Side-chain substitutions in a minibinder against a bacterial N-acetyltransferase domain

The target, a bacterial N-acetyltransferase domain-containing protein, had this sequence: MILRPLVPTDLDRICDHRERMFHEAGRDQAQLAEMTASFRIWLEPRLGDGRYFGWMAEQDGQSVGGIGLMVIDWPPHPSHPSDDRRGYVLNVYVEPEWRGQGIAKRLMAAADQAFAARGIDYAILHATAAGRPLYEKLGWSQTSEMAKRLT

The starting binder, a 74-residue helical protein, had this sequence: LDDILARYAEEHHYLVRAAIETAKEGQAEGFTPDQIERAMKGGPYLFFDVLDDSEKRAVTKAIADLKARLEALN

Modelled complex:
Amino acid sequence: MILRPLVPTDLDRICDHRERMFHEAGRDQAQLAEMTASFRIWLEPRLGDGRYFGWMAEQDGQSVGGIGLMVIDWPPHPSHPSDDRRGYVLNVYVEPEWRGQGIAKRLMAAADQAFAARGIDYAILHATAAGRPLYEKLGWSQTSEMAKRLT
Amino acid sequence: LDDILARYAEEHHYLVRAAIETAKEGQAEGFTPDQIERAMKGGPYLFFDVLDDSEKRAVTKAIADLKARLEALN
């Protein structure tokens, strides 16, 4: 099993990983189809120019998982007082038959290294309730982010 | 669903509470017991190897207990 950087030809695989991740979180298939169509349009230029980067996990030339990374604009903050950006992790996925073998942990470690290489020392992600304790074991901590539906 | 917590050792409560919270969120969204089970497995099974053997057993049993309770409510 190897980790390799994402390339533009990974577009549909990344979309598949994201859709499966949300399906596992309980989301309805009709909602996911609409989201995936929009996400593909959003992703293609960002994958092509490197604004969306990350790692593909492969075994025998087959994708077994992946992770998406971005560097996002953020006003300087006590967590990164002289930096106008932070890291963002998304679309962490491992195929069910490959889980329990440390692949997701390796993807997260590769993400840390990629951010460090870019001078990014603070990153965020959005975990489900089910995922929160596992991310905490990997050194992530819950913050005070609040959400409201405006409609 | 909170009463299930009493079946588990205190050092495992952080895992069991996350499963309970997921189940409550799924109920509020109108998810079926199968959908909720899938959601409860998402994090723990993705990162199963960061858990020790007793934690693996606790989270696996908690998901089964919660699913059984949800099915009994239908």

The site comprised target residues H23 to D28, a largely hydrophobic surface that included V92, Y93, V94, A104 and M108, the loop from R99 to G102, and the helix from A129 to L138. The binder met it mainly with its second and third helices. All structures, and all gains, losses and neutral effects, were computational estimates rather than measurements. Each mutant was built from and compared with the reference, the best design up to that point.

The substitution A18D was predicted to be strongly deleterious. Binder A18, in the second helix, had packed against target P133, and the mutant could not be placed on the target with confidence. A larger, charged side chain probably fitted poorly against the nonpolar proline ring.

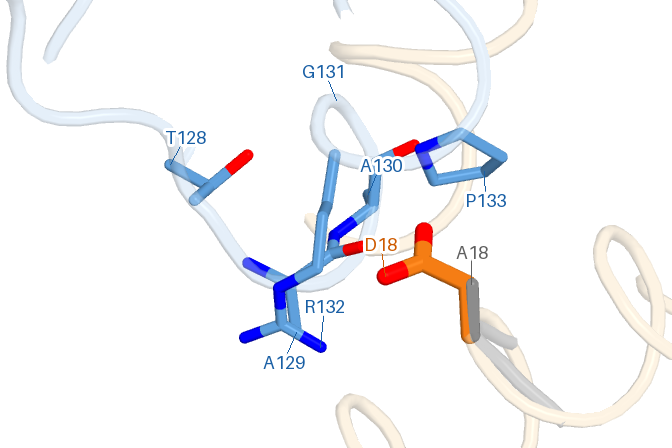
A18D, laid onto the earlier design's pose near target A129, R132 and P133, with the old side chain in gray, the new one in orange and target residues in blue. In every panel, a dashed line is a polar contact in that particular model; some don't hold up in repeat predictions, and the text doesn't count them.

Combining R38A and V50T, both in the third helix, weakened predicted binding. Binder R38 had packed against target H23 and E24 and hydrogen-bonded to the H23 backbone, whereas alanine only grazed E24. Binder V50 had packed against target K137, which the more polar threonine scarcely reached. Either loss could have been responsible.

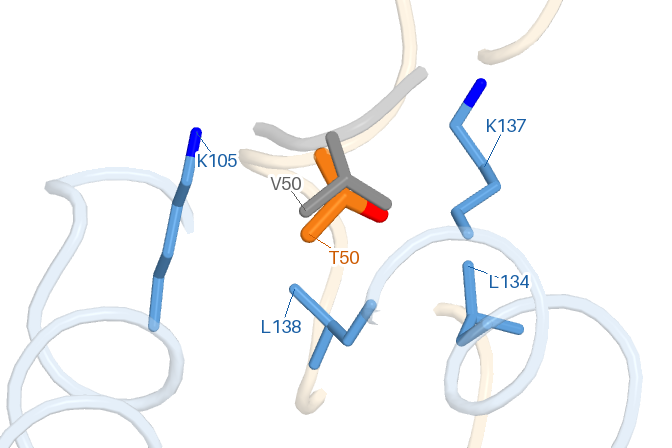
V50T beside target L134, K137 and L138.

The pair A39G and E55S was predicted to be deleterious, and its bound position was uncertain. Binder A39 had rested on target A25 and made a backbone hydrogen bond with target E24, while binder E55 had formed a salt bridge with target K137. Glycine removes a methyl group and tends to loosen a helix, and serine lacks the charge for a salt bridge.

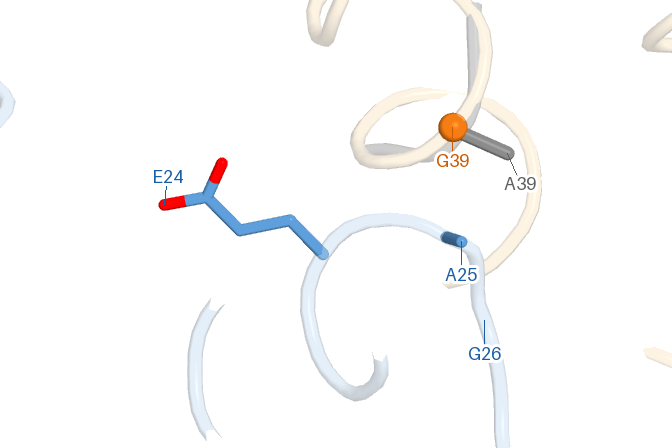
A39G beside target E24, A25 and G26.

With Y45D and L46S, predicted binding was weaker, again without a reliable model of the complex. Binder Y45 had only brushed target R99 and G100, but L46 had packed against target Y93, V94 and A104. A small polar serine would cover that surface poorly, although the aspartate may also have contributed.

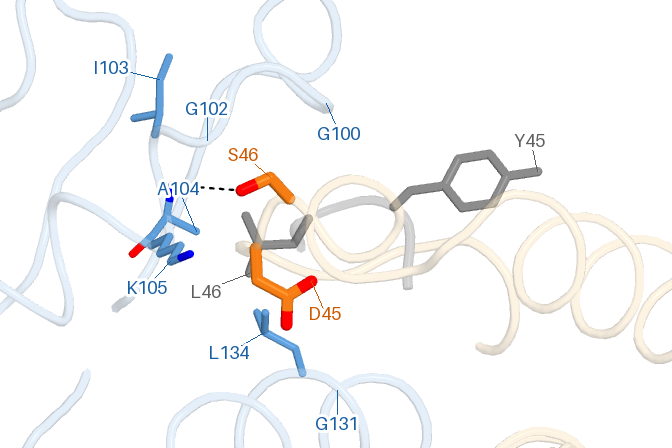
L46S and Y45D near target G100, G102, A104 and K105.

R38M alone was predicted to be neutral. Methionine lost the hydrogen bond to target H23 but still packed against H23 and E24. In this background, a long side chain covering these residues apparently sufficed without a charge.

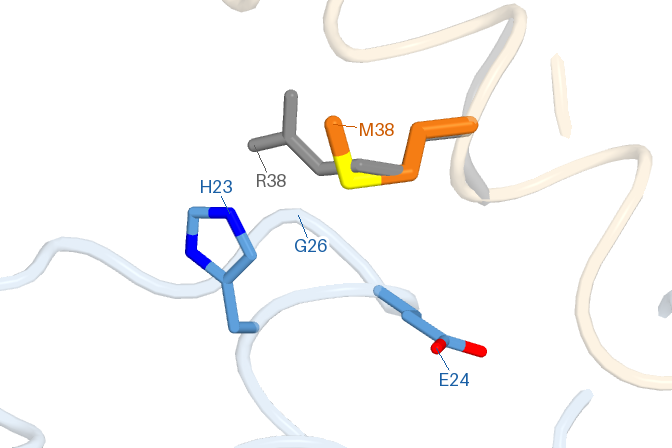
R38M beside target H23, E24 and G26.

Together, K24E and L46M were predicted to be beneficial, and this mutant became the reference. Binder position 24 made no persistent target contact with either side chain. Binder M46 kept the packing on target Y93 and V94 and exchanged A104 for V92. Elsewhere, binder T22 gained packing on target A130, and V50 on target L134 and L138. Flexible methionine may have let the third helix settle more closely, but its effect was not separated from that of K24E.

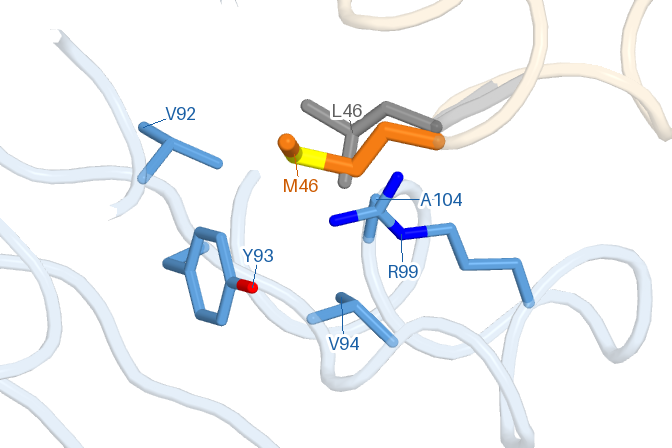
L46M among target V92, Y93, V94, R99 and A104.

A mutant carrying T22Y, Y45E and F47I had much weaker predicted binding and no dependable placement. Binder T22 had hydrogen-bonded to the backbone of target A130, and F47 had filled a hydrophobic pocket lined by target V92, A104, M108, L134, Y135 and L138. Shorter, branched isoleucine probably could not fill that space, though the bulky tyrosine at 22 and the new charge at peripheral position 45 were also possible causes.

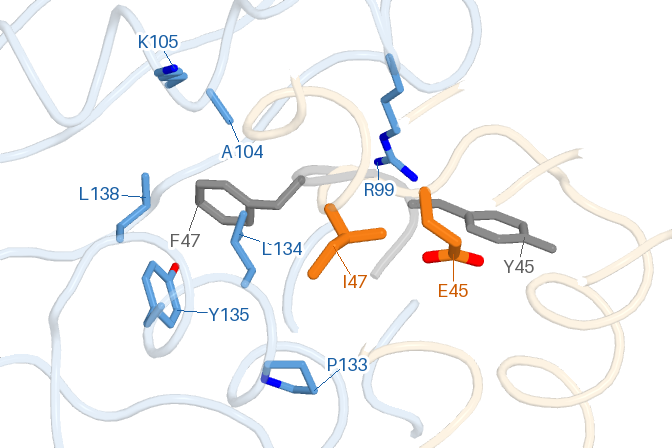
F47I and Y45E near target R99, A104, L134, Y135 and L138.

A18V, E25D and R38S were jointly predicted to be strongly deleterious, and the modelled complex was unreliable. Valine added bulk where binder A18 had met target P133, and serine was presumably too short to cover target H23 and E24 as R38 had. Binder E25 had made only glancing contact with target A129.

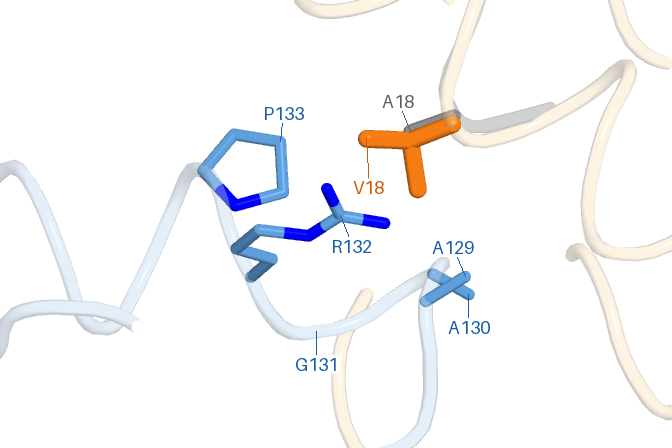
A18V near target A129, R132 and P133.

The single substitution P44F strengthened predicted binding and was carried forward in the new reference. Like the proline, binder F44 in the third helix packed against target A130 and L134, but it offered a larger nonpolar face. Binder Y14 gained a hydrogen bond to target K137, and R38 one to the backbone of target G26, while T22 lost its packing on A130. The benefit may have come from fuller coverage, a small shift of the binder, or both.

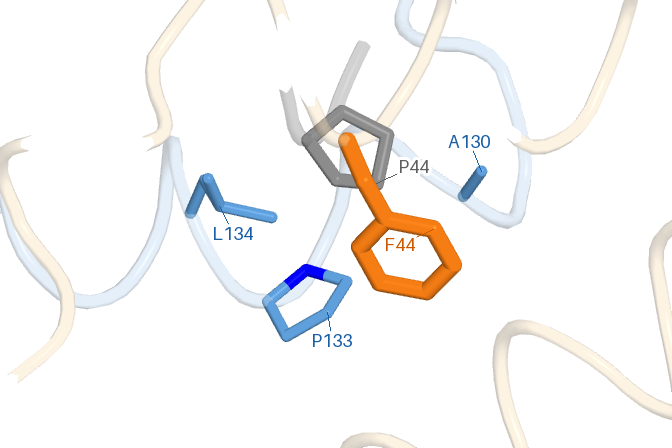
P44F beside target A130, P133 and L134.

Predicted binding was far weaker with R38L, Y45D and M46F. In the current reference, binder R38 hydrogen-bonded to the backbone of target H23, G26 and R27 and formed a salt bridge with D28; leucine kept only the packing on H23 and E24. Binder D45 packed against target R99, and F46 against V92, Y93 and V94. Binder F47 lost contact with V92, perhaps crowded by the neighboring ring. The hydrogen bonds from binder Y14 to target K137 and from Q35 to target G26 also disappeared.

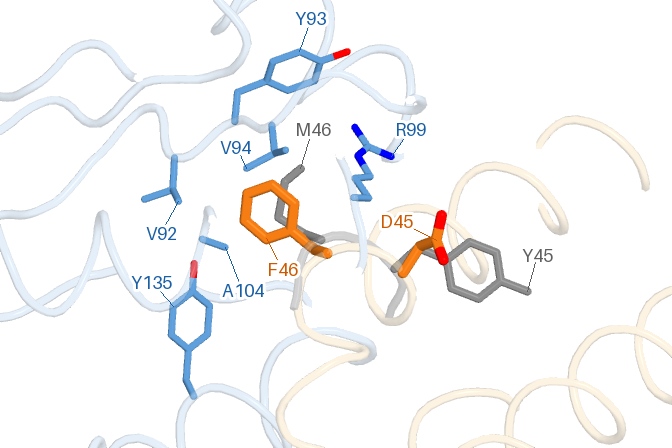
M46F and Y45D near target V92, Y93, V94 and R99.

The combination of A18M, E25Q and E29R was predicted to be highly deleterious. Binder M18 reached target A129 and R132 as well as P133, and Q25 remained marginal to A129. Binder E29 had lain at the edge of target R27, so arginine there brought like charges together. Repulsion and crowding at position 18 were both plausible causes, and the extra contacts of methionine brought no net advantage.

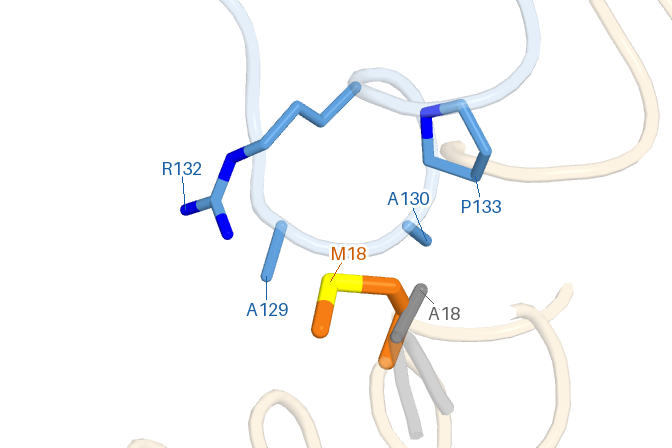
A18M beside target A129, A130, R132 and P133.

R38K with F48M gave weaker predicted binding. Binder K38 retained packing on target H23 and E24 and a hydrogen bond to H23, but lost the links to G26, R27 and D28. An amino group cannot span as many partners as arginine's guanidinium group. Binder F48 had made no lasting target contact and M48 merely grazed target L134, so any effect there may have been on the binder's own packing. The Y14 and Q35 hydrogen bonds to target K137 and G26 were lost as well.

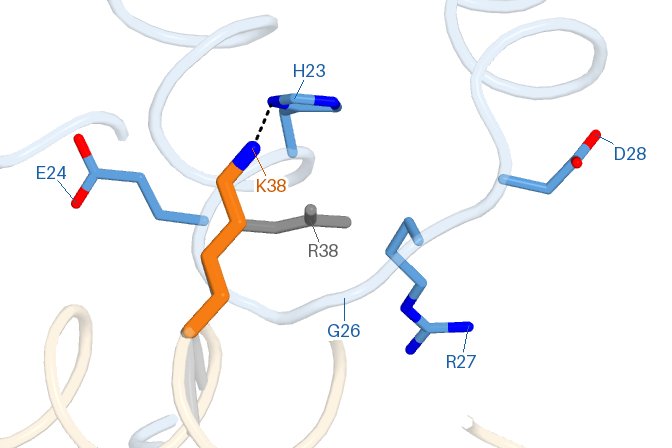
R38K beside target H23, E24, G26, R27 and D28.

For T22I and F47I, the predicted effect was severely deleterious, with no trustworthy bound structure. Isoleucine at binder position 22 lacked the hydroxyl group suited to bonding with the backbone of target A130, and at 47 it replaced the ring in the hydrophobic pocket. Because both mutants with F47I also altered T22, the two positions could not be weighed separately.

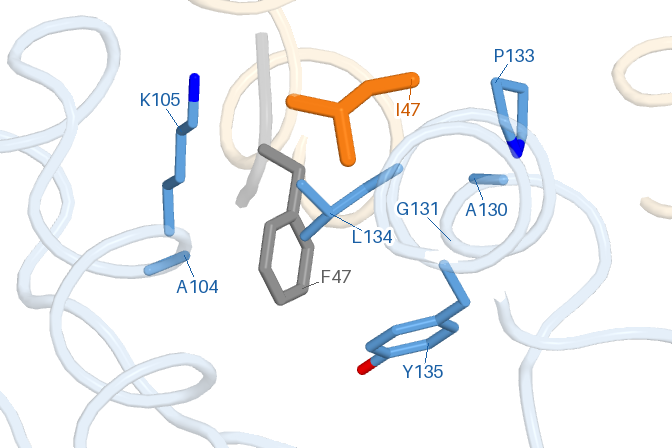
F47I near target A104, L134 and Y135.

Q35Y was predicted to be deleterious. Binder Q35, in the third helix, had hydrogen-bonded to target D28 and the G26 backbone. Tyrosine bonded to the backbone of G26, R27 and D28 and packed on G26, but binder R38 lost its bonds to G26 and R27, and Y14 its bond to target K137. The larger side chain appeared to compete with R38 for the same loop.

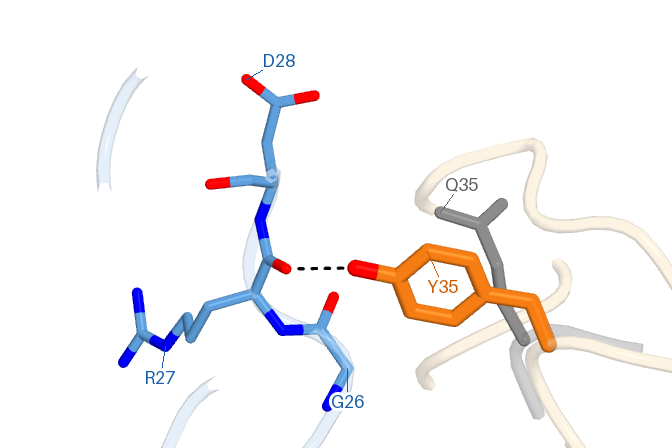
Q35Y beside target G26, R27 and D28.

Introducing E21Q, F31W and M46V weakened predicted binding. At binder position 21, a salt bridge with target R132 became a hydrogen bond. Binder W31 extended its packing from target G26 to A25, and D49 gained contact with target G102, but Q35 and R38 lost backbone hydrogen bonds to the target's G26 loop. Binder V46 kept contact with target R99 but no longer reached Y93 and V94. Any of the substitutions could have contributed.

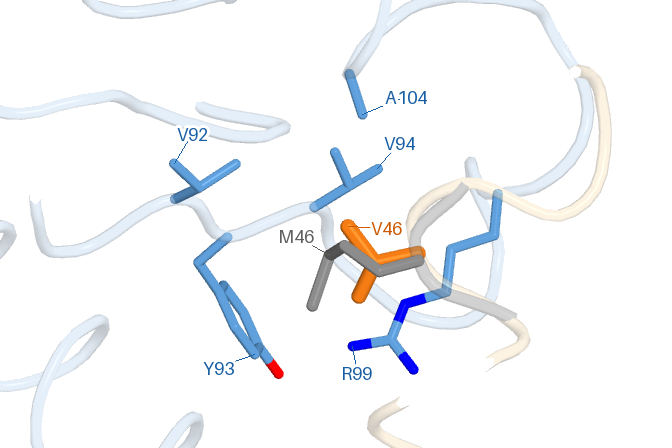
M46V near target V92, Y93, V94 and R99.

L51M left predicted binding essentially unchanged. This binder loop residue still packed against target L134 but no longer against K137, while binder D49 gained contact with target G102. Either nonpolar side chain seemed adequate here.

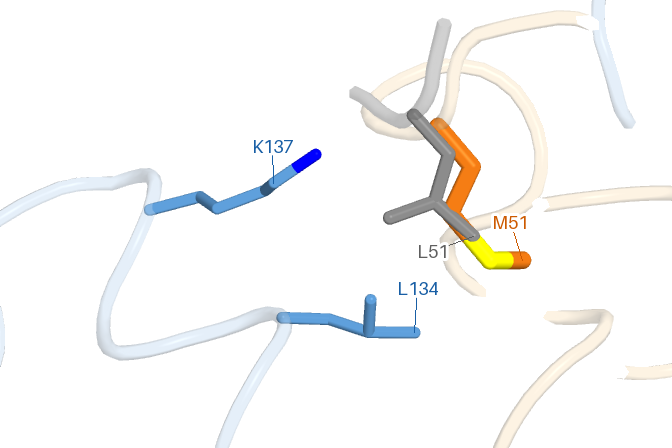
L51M beside target L134 and K137.

L15M, in contrast, was predicted to be deleterious. Binder L15 had packed against target P133, and methionine also reached K137. Binder Y14 switched its hydrogen bond from K137 to target E136, and R38 lost its salt bridge with target D28. The longer side chain may have disturbed the fit of the second helix.

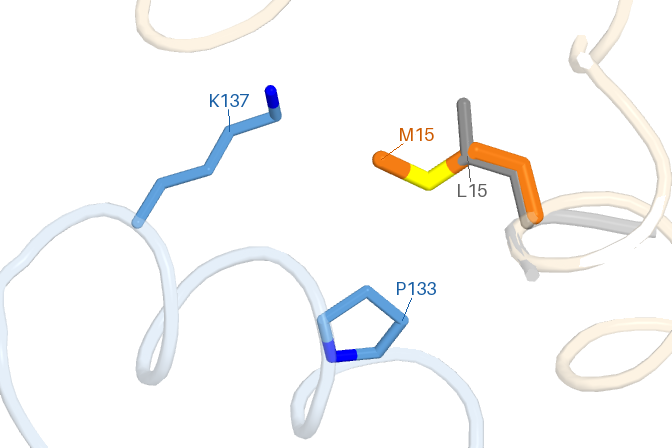
L15M beside target P133 and K137.

Predicted binding was stronger with E10P, T60I and L73E, and this mutant became the reference. None of these binder positions, in the second and fourth helices, made sustained contact with the target before or after. The contacts therefore did not explain the gain, which may have arisen within the binder's own fold.

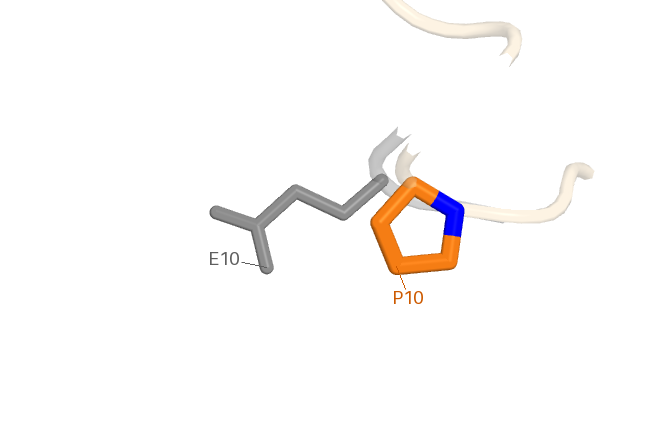
E10P, with no target residue close enough to be drawn.

That mutant was the best design overall, with much stronger predicted binding than the starting binder and a confidently modelled interface. It carried E10P, K24E, P44F, L46M, T60I and L73E.

Its sequence was: LDDILARYAPEHHYLVRAAIETAEEGQAEGFTPDQIERAMKGGFYMFFDVLDDSEKRAVIKAIADLKARLEAEN

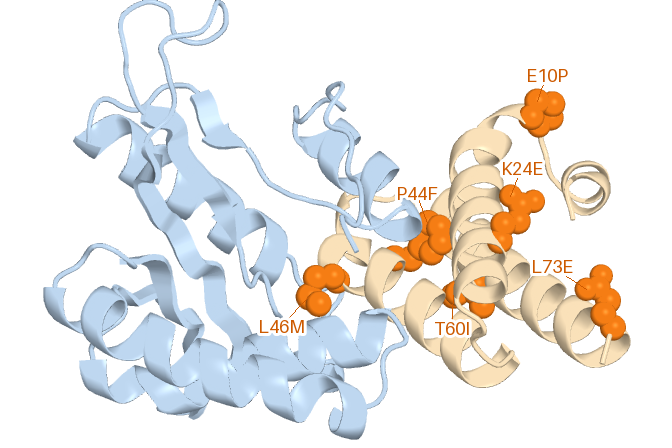
The final complex, with the target in pale blue, the binder in pale orange and the side chains that differ from the start as orange spheres.

For this target, the predictions favored a hydrophobic center on the binder's third helix: phenylalanine at 44 over target A130 and L134, methionine at 46 against Y93 and V94, phenylalanine at 47 in the pocket, valine at 50, and leucine or methionine at 51. Against target P133 they favored a small alanine at binder position 18 and leucine at 15. The favored design surrounded this center with polar contacts, from binder Y14 and E55 to target K137, E21 to R132, T22 to A130, and Q35, R38 and A39 to the segment from H23 to D28. Arginine at 38 was retained, although methionine had been tolerated before that network expanded.

The predictions most directly disfavored aspartate at 18, methionine at 15 and tyrosine at 35. Less certainly, because these changes came in combinations, they argued against other large residues at 18, short side chains at 38 or 46, phenylalanine at 46, isoleucine at 47, replacement of T22, acidic residues at 45 and positive charge near target R27. Added contacts brought no predicted benefit where they displaced a neighbor's interactions.